Fitting a helical minibinder to a bacterial aminotransferase

The surface this binder covers is a largely nonpolar stretch of helix, strand and loop, edged with polar side chains. It belongs to a bacterial class III-fold, pyridoxal phosphate-dependent aminotransferase, and the 68-residue binder lays two helices across it. All structures here are modeled, so every effect on binding is a prediction rather than a measurement.

Target sequence: MDSVHVGGIGGTFGGNPVACAAALSVLDIMEDEKLPQRAIQIGEKINTMVKGIMNSCPWISGIRGLGAMQGIVIIDKDHEPDKEHTSRIHQYALENGLIMITAGTDGNVIRTLMPLTIRDNELDQSLEILSNALRVP

Starting binder: SIGDLSPAELRAAIDYVEEARSLTEQIIEQMRELIAKGNPKEFLEPMLEAYEKQFDAYSAALDILYAQ

The two are predicted to dock like this:
């Protein structure tokens, strides 16, 4: 058994095989065997939405994560961390009912972790709020 | 399987679950504050319950991982 395989893993955070093995082990411990598939689905939906708006939102540097736990990196026009813009995005989401956490040493990462048991309509609603928040100039 | 994790993989699993649990706890705290303010969005309470169960699941996973 070799845990250093990075190729073929979906999502944005596919470059660290130790993290991938860890995530799979955690999902196996959880009570519902559908949860690993759901975590992957949630992460893929978030990644697809973010990558779909990055051309119109140059402050989005990228998205990284594993499963439902994702981080979106916010930068200014000089490619430096933008804590104040991150705060505006966070506040918008919060005012519309989506709880996210700001993170990173420079305060420029939006962390999201939707419940693995989230229903499809709730996920779609959360993605709409997140998309609108990320577009806040 | 969990019994086949190398020491590095085990540490990474612990770190991941600790991070996910910490993030879950921070989200729970903010949800409770919003609900306590008296203007909850109707979906906040079912979401809070889901996060609380998820926090407990991560705690149980950590117990298993630390026993390795």
């Amino acid at each position: 058994m070799d845990s250093v395989h990075v190729g073929g893993i979906g999502g944005t955070f596919g470059g660290n095989p130790v993290a991938c093995a860890a995530a799979l082990s955690v999902l196996d411990i959880m009570e519902d065997e559908k949860l690993p598939q759901r975590a992957i689905q949630i992460g893929e939906k978030i990644n697809t939405m973010v990558k779909g708006i990055m051309n119109s939102c140059p402050w989005i540097s990228g998205i990284r994560g594993l499963g439902a736990m994702q981080g979106i990196v916010i930068i200014d026009k000089d490619h430096e961390p933008d804590k104040e813009h991150t705060s505006r995005i966070h506040q918008y989401a919060l005012e519309n009912g989506l709880i996210m956490i700001t993170a990173g040493t420079d305060g420029n990462v939006i962390r999201t972790l939707m419940p693995l048991t989230i229903r499809d309509n709730e996920l779609d609603q959360s993605l709409e709020i997140l998309s609108n928040a990320l577009r806040v100039p | 399987s969990i019994g086949d994790l190398s020491p590095a993989e085990l540490r990474a699993a612990i770190d991941y679950v600790e991070e996910a649990r910490s993030l879950t706890e921070q989200i729970i705290e903010q949800m409770r504050e919003l609900i306590a303010k008296g203007n909850p969005k109707e979906f906040l309470e079912p979401m809070l319950e889901a996060y609380e169960k998820q926090f407990d699941a991560y705690s149980a996973a950590l117990d298993i991982l630390y026993a390795q």

Each round mutates the baseline, the best design so far.

Round one changes tyrosine 16 to leucine and methionine 31 to phenylalanine, both in the binder's first helix. Tyr16 rests against the target's Ala23, Leu66 and Met69 and hydrogen-bonds to the Leu66 backbone, while Met31 touches target Ile99. Our calculations indicate that the pair strongly disfavors complex formation. The variant has no reliable modeled position on the target, so its contacts cannot explain the loss.

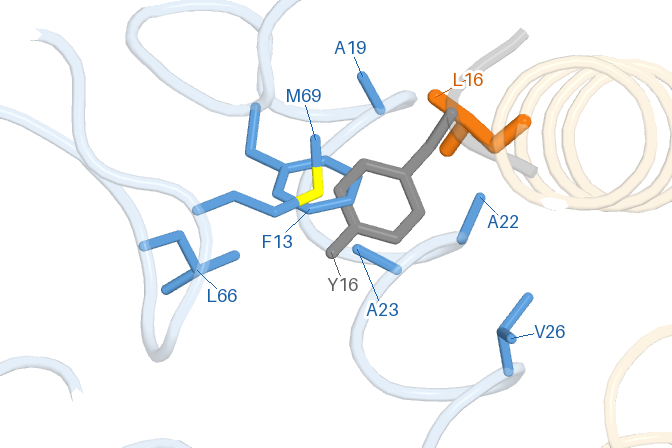
Tyrosine 16 to leucine near Ala23, Leu66 and Met69, with the old side chain gray, the new one orange and target residues blue. Throughout, dashed lines are the polar contacts of just the one model drawn; the text follows the consensus of the predictions, so the two can differ.

Round two takes alanine 20 to leucine and, in the second helix, glutamine 54 to glutamate. Ala20 touches the target's Met69, and Gln54 hydrogen-bonds to its Leu116 backbone. Following these mutations, the binder is predicted to bind about as tightly as the baseline. Glu54 keeps that bond, but Leu20 only grazes Met69, and the binder's Tyr16 and Glu19 lose touch with it. The extra bulk seems to buy nothing, and the baseline stays.

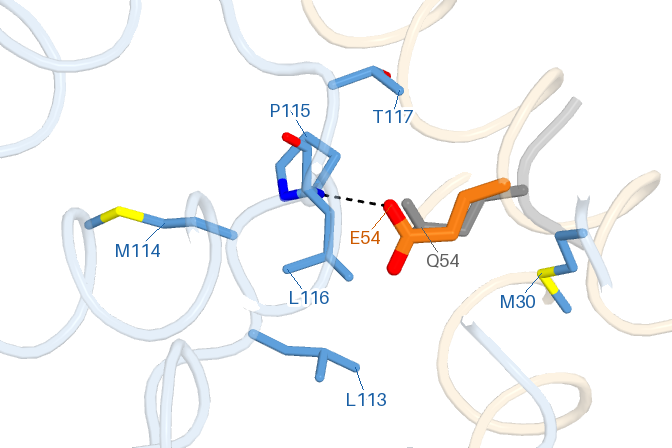
Glutamine 54 to glutamate beside the target's Pro115 and Leu116.

Round three changes alanine 57 to valine and alanine 61 to leucine, late in the second helix, where they just brush the target's Met30 and Ile29, respectively. Where both are made, predicted affinity is preserved. Leu61 reaches target Val26, Ile29 and Met30, while Val57 still hardly makes contact. More nonpolar contact apparently adds little here, and neither is kept.

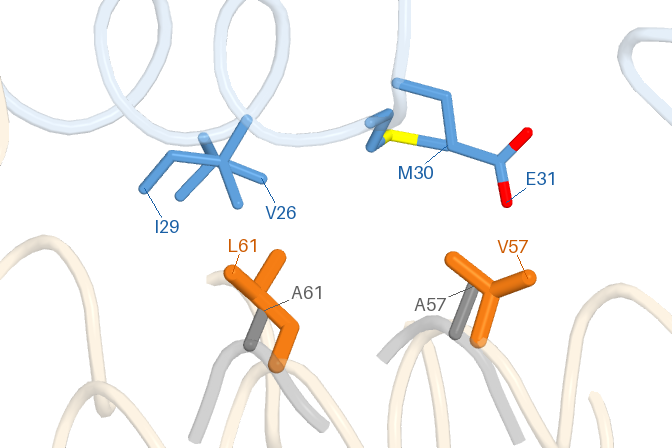
Alanine 57 to valine and alanine 61 to leucine near the target's Val26, Ile29 and Met30.

Round four tries alanine 12 to valine and glutamine 26 to leucine in the first helix. Ala12 skims the target's Ala22, and Gln26 lies against its Ile101. The modeled interaction is essentially unaffected. Val12 meets target Ala19 and Leu26 stays on Ile101, which suggests glutamine already supplies enough contact. The baseline stands.

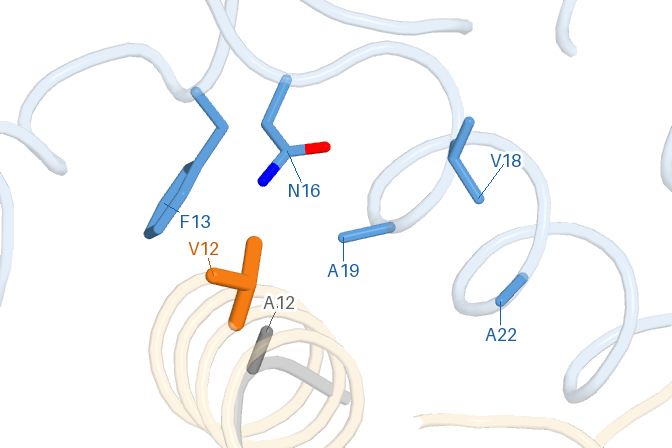
Alanine 12 to valine beside the target's Ala19 and Ala22.

Round five changes proline 40 to lysine, in the loop between the helices, and alanine 50 to leucine, in the second helix. Pro40 has no lasting target contact, and Ala50 touches the target's Pro115. In this variant, the predicted bond with the target is stronger, making it the new baseline. Lys40 reaches target Glu95, Asn96 and Gly97 and hydrogen-bonds to the Glu95 backbone, while Leu50 offers the proline ring more nonpolar surface. Either could account for the gain.

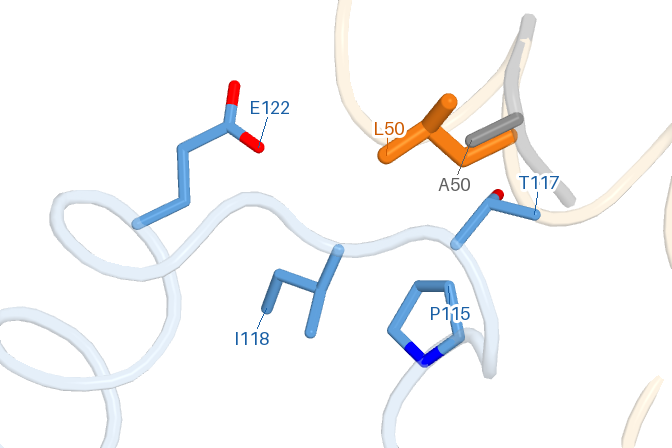
Alanine 50 to leucine near the target's Pro115 and Ile118.

Round six takes phenylalanine 43 to arginine and alanine 57 to serine, both in the second helix. Phe43 has no consistent partner, and Ala57 grazes the target's Met30. Bearing these substitutions, the binder is expected to bind more strongly, and both carry forward. Arg43 forms a salt bridge with target Glu122 and hydrogen-bonds to Gln125, Ser126 and the Gly97 backbone. A long hydrogen-bond donor plausibly suits this polar patch, though Ser57, now settled against Met30, may contribute.

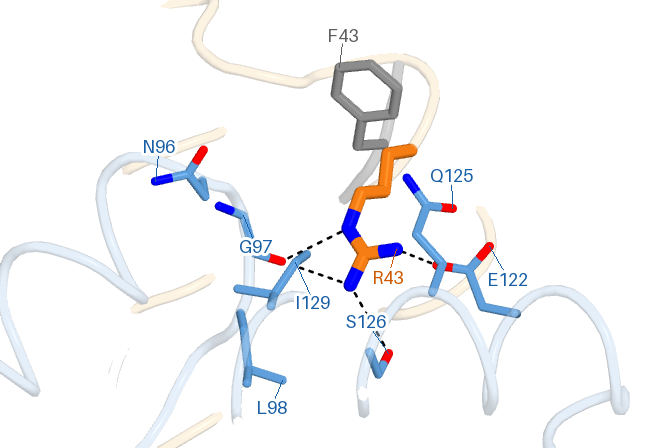
Phenylalanine 43 to arginine among the target's Gly97, Glu122, Gln125 and Ser126.

Round seven pairs leucine 34 to phenylalanine, late in the first helix, with glutamine 54 to glutamate. Leu34 touches the target's Leu94, while Gln54 meets its Pro115 and bonds to the Leu116 backbone. Our calculations indicate that the pair is roughly neutral toward complex formation. Phe34 adds contact with target Glu95, and Glu54 again keeps the backbone bond, probably because both amide and carboxylate can accept one. Neither is retained.

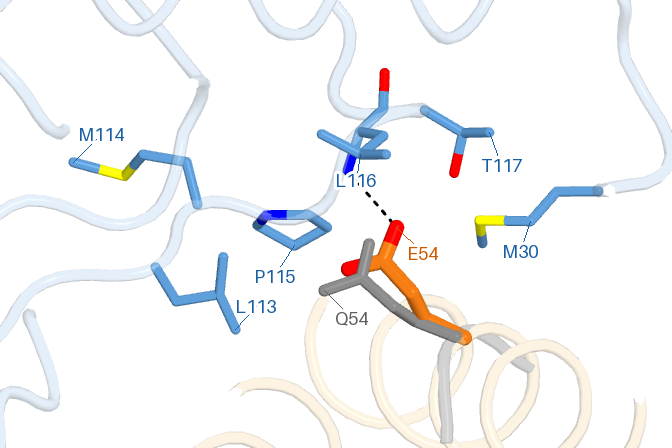
Glutamine 54 to glutamate next to the target's Pro115, Leu116 and Thr117.

Round eight changes alanine 13 to phenylalanine and methionine 47 to asparagine. Ala13, in the first helix, sits against the target's Ala22, and Met47, in the second, spans its Pro115, Ile118 and Glu122. Following these mutations, the binder is predicted to bind far less tightly. The new ring reaches the target's Phe13, Ala23 and Val26, but binder Val17 loses Val26 and Asn47 has no stable contact. Crowding at one site and an unfilled nonpolar patch at the other could both hurt.

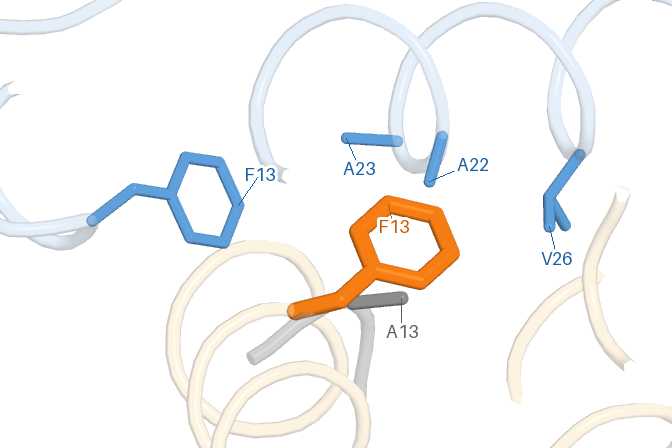
Alanine 13 to phenylalanine near the target's Phe13, Ala22, Ala23 and Val26.

Round nine tries leucine 23 to lysine and leucine 34 to isoleucine. Leu23, midway along the first helix, nestles among the target's Met69, Ile101, Arg111 and Leu113, and Leu34 touches its Leu94. Where these mutations are made, predicted affinity falls sharply. Ile34 keeps its partner, but Lys23 holds only Ile101, and the salt bridge from binder Glu19 to Arg111 disappears. The likely problem is a positive charge in a greasy pocket beside an arginine.

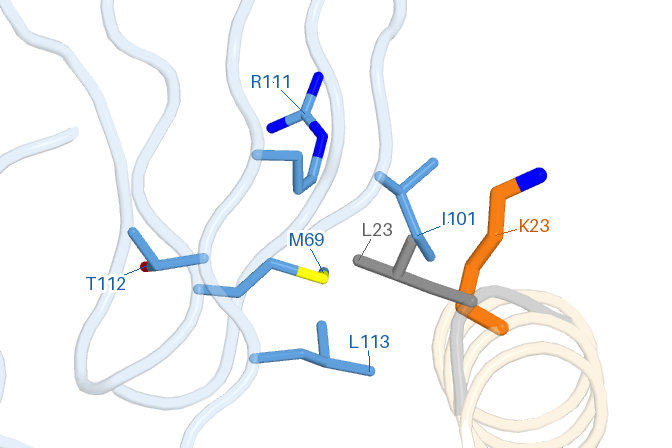
Leucine 23 to lysine among the target's Met69, Ile101, Arg111 and Leu113.

Round ten changes arginine 43 to phenylalanine and alanine 61 to valine. Arg43 bonds to the target's Gly97, Glu122, Gln125 and Ser126, and Ala61 touches its Ile29. The modeled interaction suffers. Phe43 merely leans on Gln125, while Val61 shifts to target Val26 and Met30. Since a larger residue at 61 was tolerated in round three, the lost polar bonds are the likelier cause. Arg43 stays.

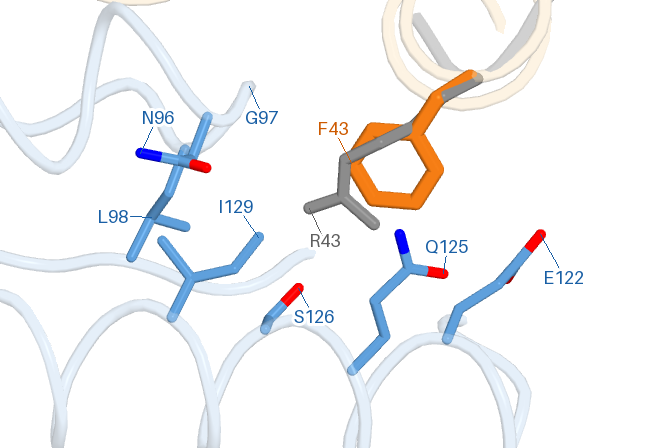
Arginine 43 to phenylalanine near the target's Gly97, Glu122, Gln125 and Ser126.

Round eleven takes leucine 34 to glutamine and, early in the second helix, leucine 44 to phenylalanine. They touch the target's Leu94 and Gly97, respectively. In this variant, the computed bond with the target is stronger, and it becomes the baseline. Gln34 stays on Leu94, while Phe44 covers both Gly97 and target Ile99. A flat ring may fit well over glycine's exposed backbone, although the two mutations cannot be separated.

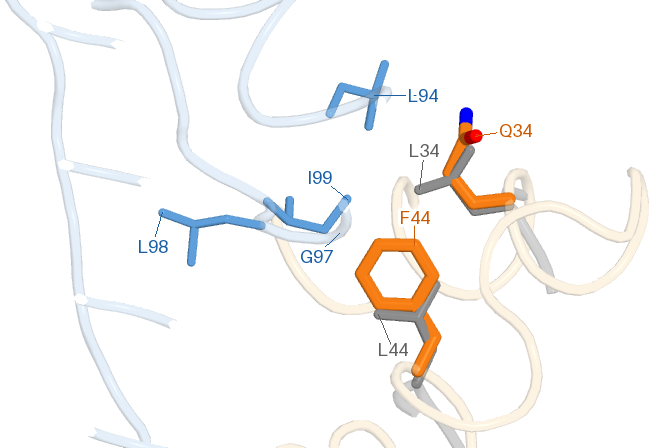
Leucine 34 to glutamine and leucine 44 to phenylalanine by the target's Leu94, Gly97 and Ile99.

Round twelve changes alanine 20 to tryptophan and glutamine 30 to histidine in the first helix. Ala20 touches the target's Met69, while Gln30 lies on its Ile99 and hydrogen-bonds to its His90. Bearing both, the binder is expected to bind much less strongly. Trp20 reaches target Ala68, Met69 and Leu113, but binder Tyr16 and Glu19 lose Met69, and His30 lacks the His90 bond. Leucine at 20 disturbed the same neighbors without a net cost, so tryptophan's greater bulk, the missing bond or both may be responsible.

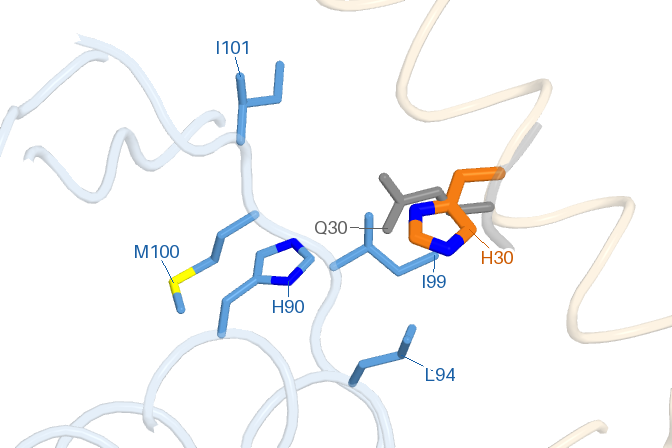
Glutamine 30 to histidine near the target's His90, Leu94 and Ile99.

Round thirteen tries isoleucine 27 to glutamine and methionine 47 to serine. Ile27, in the first helix, contacts the target's Ile99 and Ile101, and Met47 covers its Pro115 and Ile118. Our calculations indicate that the pair disfavors complex formation. Gln27 keeps its partners and hydrogen-bonds to the target's Leu113 backbone, but binder Tyr51 loses its own bond there. Ser47, like asparagine earlier, finds no lasting contact, suggesting that short polar residues cannot replace methionine.

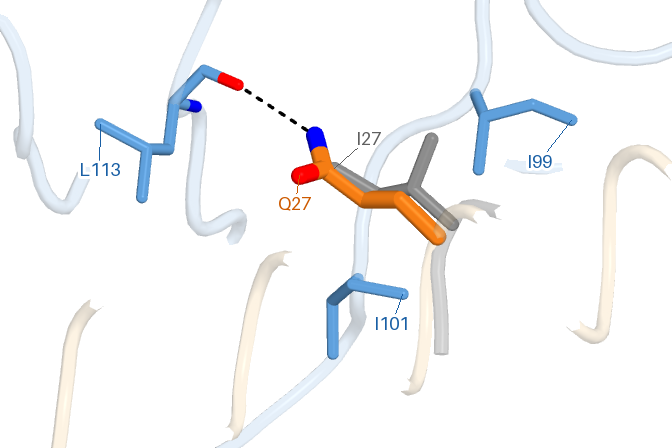
Isoleucine 27 to glutamine among the target's Ile99, Ile101 and Leu113.

Round fourteen combines tyrosine 16 to leucine with arginine 43 to lysine. Tyr16 now touches the target's Phe13 alongside Ala23, Leu66 and Met69, and Arg43 hydrogen-bonds to its Gly97, Gln125 and Ser126. Following these mutations, the binder is predicted to bind less tightly. Leu16 keeps only Ala23 and Leu66, without the backbone bond, and Lys43 simply touches Gly97. Both the ring's reach and arginine's branched donor group may matter.

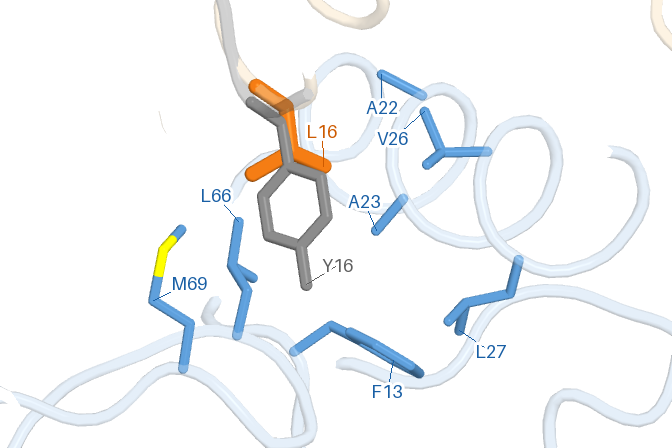
Tyrosine 16 to leucine near the target's Phe13, Ala23, Leu66 and Met69.

Round fifteen changes glutamate 9 to serine, early in the first helix, and phenylalanine 44 to histidine. Glu9 touches the target's Val18, and Phe44 its Gly97 and Ile99. Where both are made, predicted affinity is preserved. Ser9 makes only glancing contact, while His44 keeps the same partners, hinting that ring shape matters more than greasiness. The baseline is unchanged.

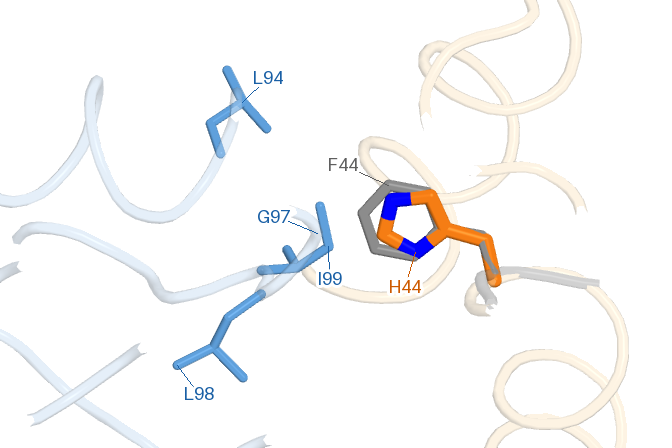
Phenylalanine 44 to histidine beside the target's Gly97 and Ile99.

Round sixteen takes alanine 12 to serine and phenylalanine 44 to tyrosine. Ala12 skims the target's Ala19 and Ala22, and Phe44 covers its Gly97 and Ile99. The modeled interaction is largely unaffected. Ser12 drifts out of contact, while Tyr44 adds hydrogen bonds to the target backbone at Leu94, Gly97 and Leu98. These may only repay the cost of taking the hydroxyl out of water. Neither mutation is kept.

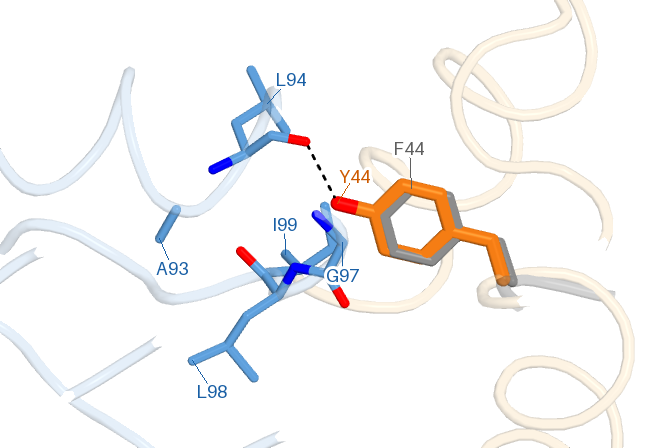
Phenylalanine 44 to tyrosine near the target's Leu94, Gly97, Leu98 and Ile99.

The best design is therefore the one from round eleven, carrying Gln34, Lys40, Arg43, Phe44, Leu50 and Ser57. It is predicted to bind far better than the start, with a confidently modeled interface.

Final binder: SIGDLSPAELRAAIDYVEEARSLTEQIIEQMREQIAKGNKKERFEPMLELYEKQFDSYSAALDILYAQ

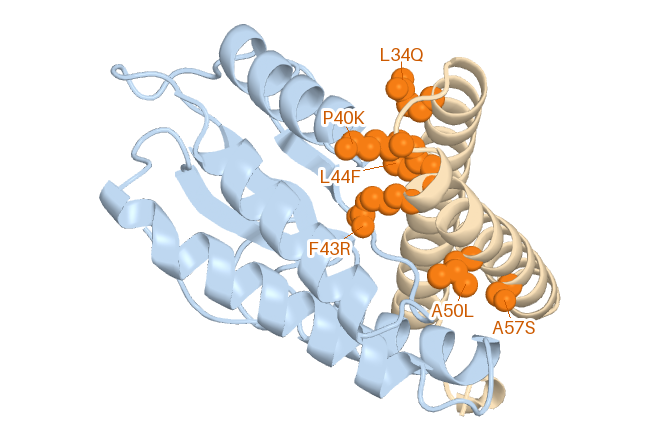
The final complex, with the target pale blue, the binder pale orange and side chains that differ from the start as orange spheres.

The predictions favor a nonpolar center with well-placed polar partners around it, though every inference rests on paired mutations. On the binder, they favor Tyr16 reaching the target's Leu66 and Met69, Leu23 in the pocket by Ile101 and Leu113, Ile27 on Ile99 and Ile101, and Met47 and Leu50 over Pro115. Around these, the binder's Glu19 pairs with target Arg111, Gln30 bonds to His90, and Tyr51 and Gln54 bond to the backbone at Leu113 and Leu116. Near the target's Gly97, the models prefer Lys40, an aromatic ring at 44, and arginine over lysine or phenylalanine at 43.

Binder positions 9, 12, 26 and 61 look forgiving. The predictions argue against large rings at 13 and 20, leucine at 16, a positive charge at 23 and short polar side chains at 47.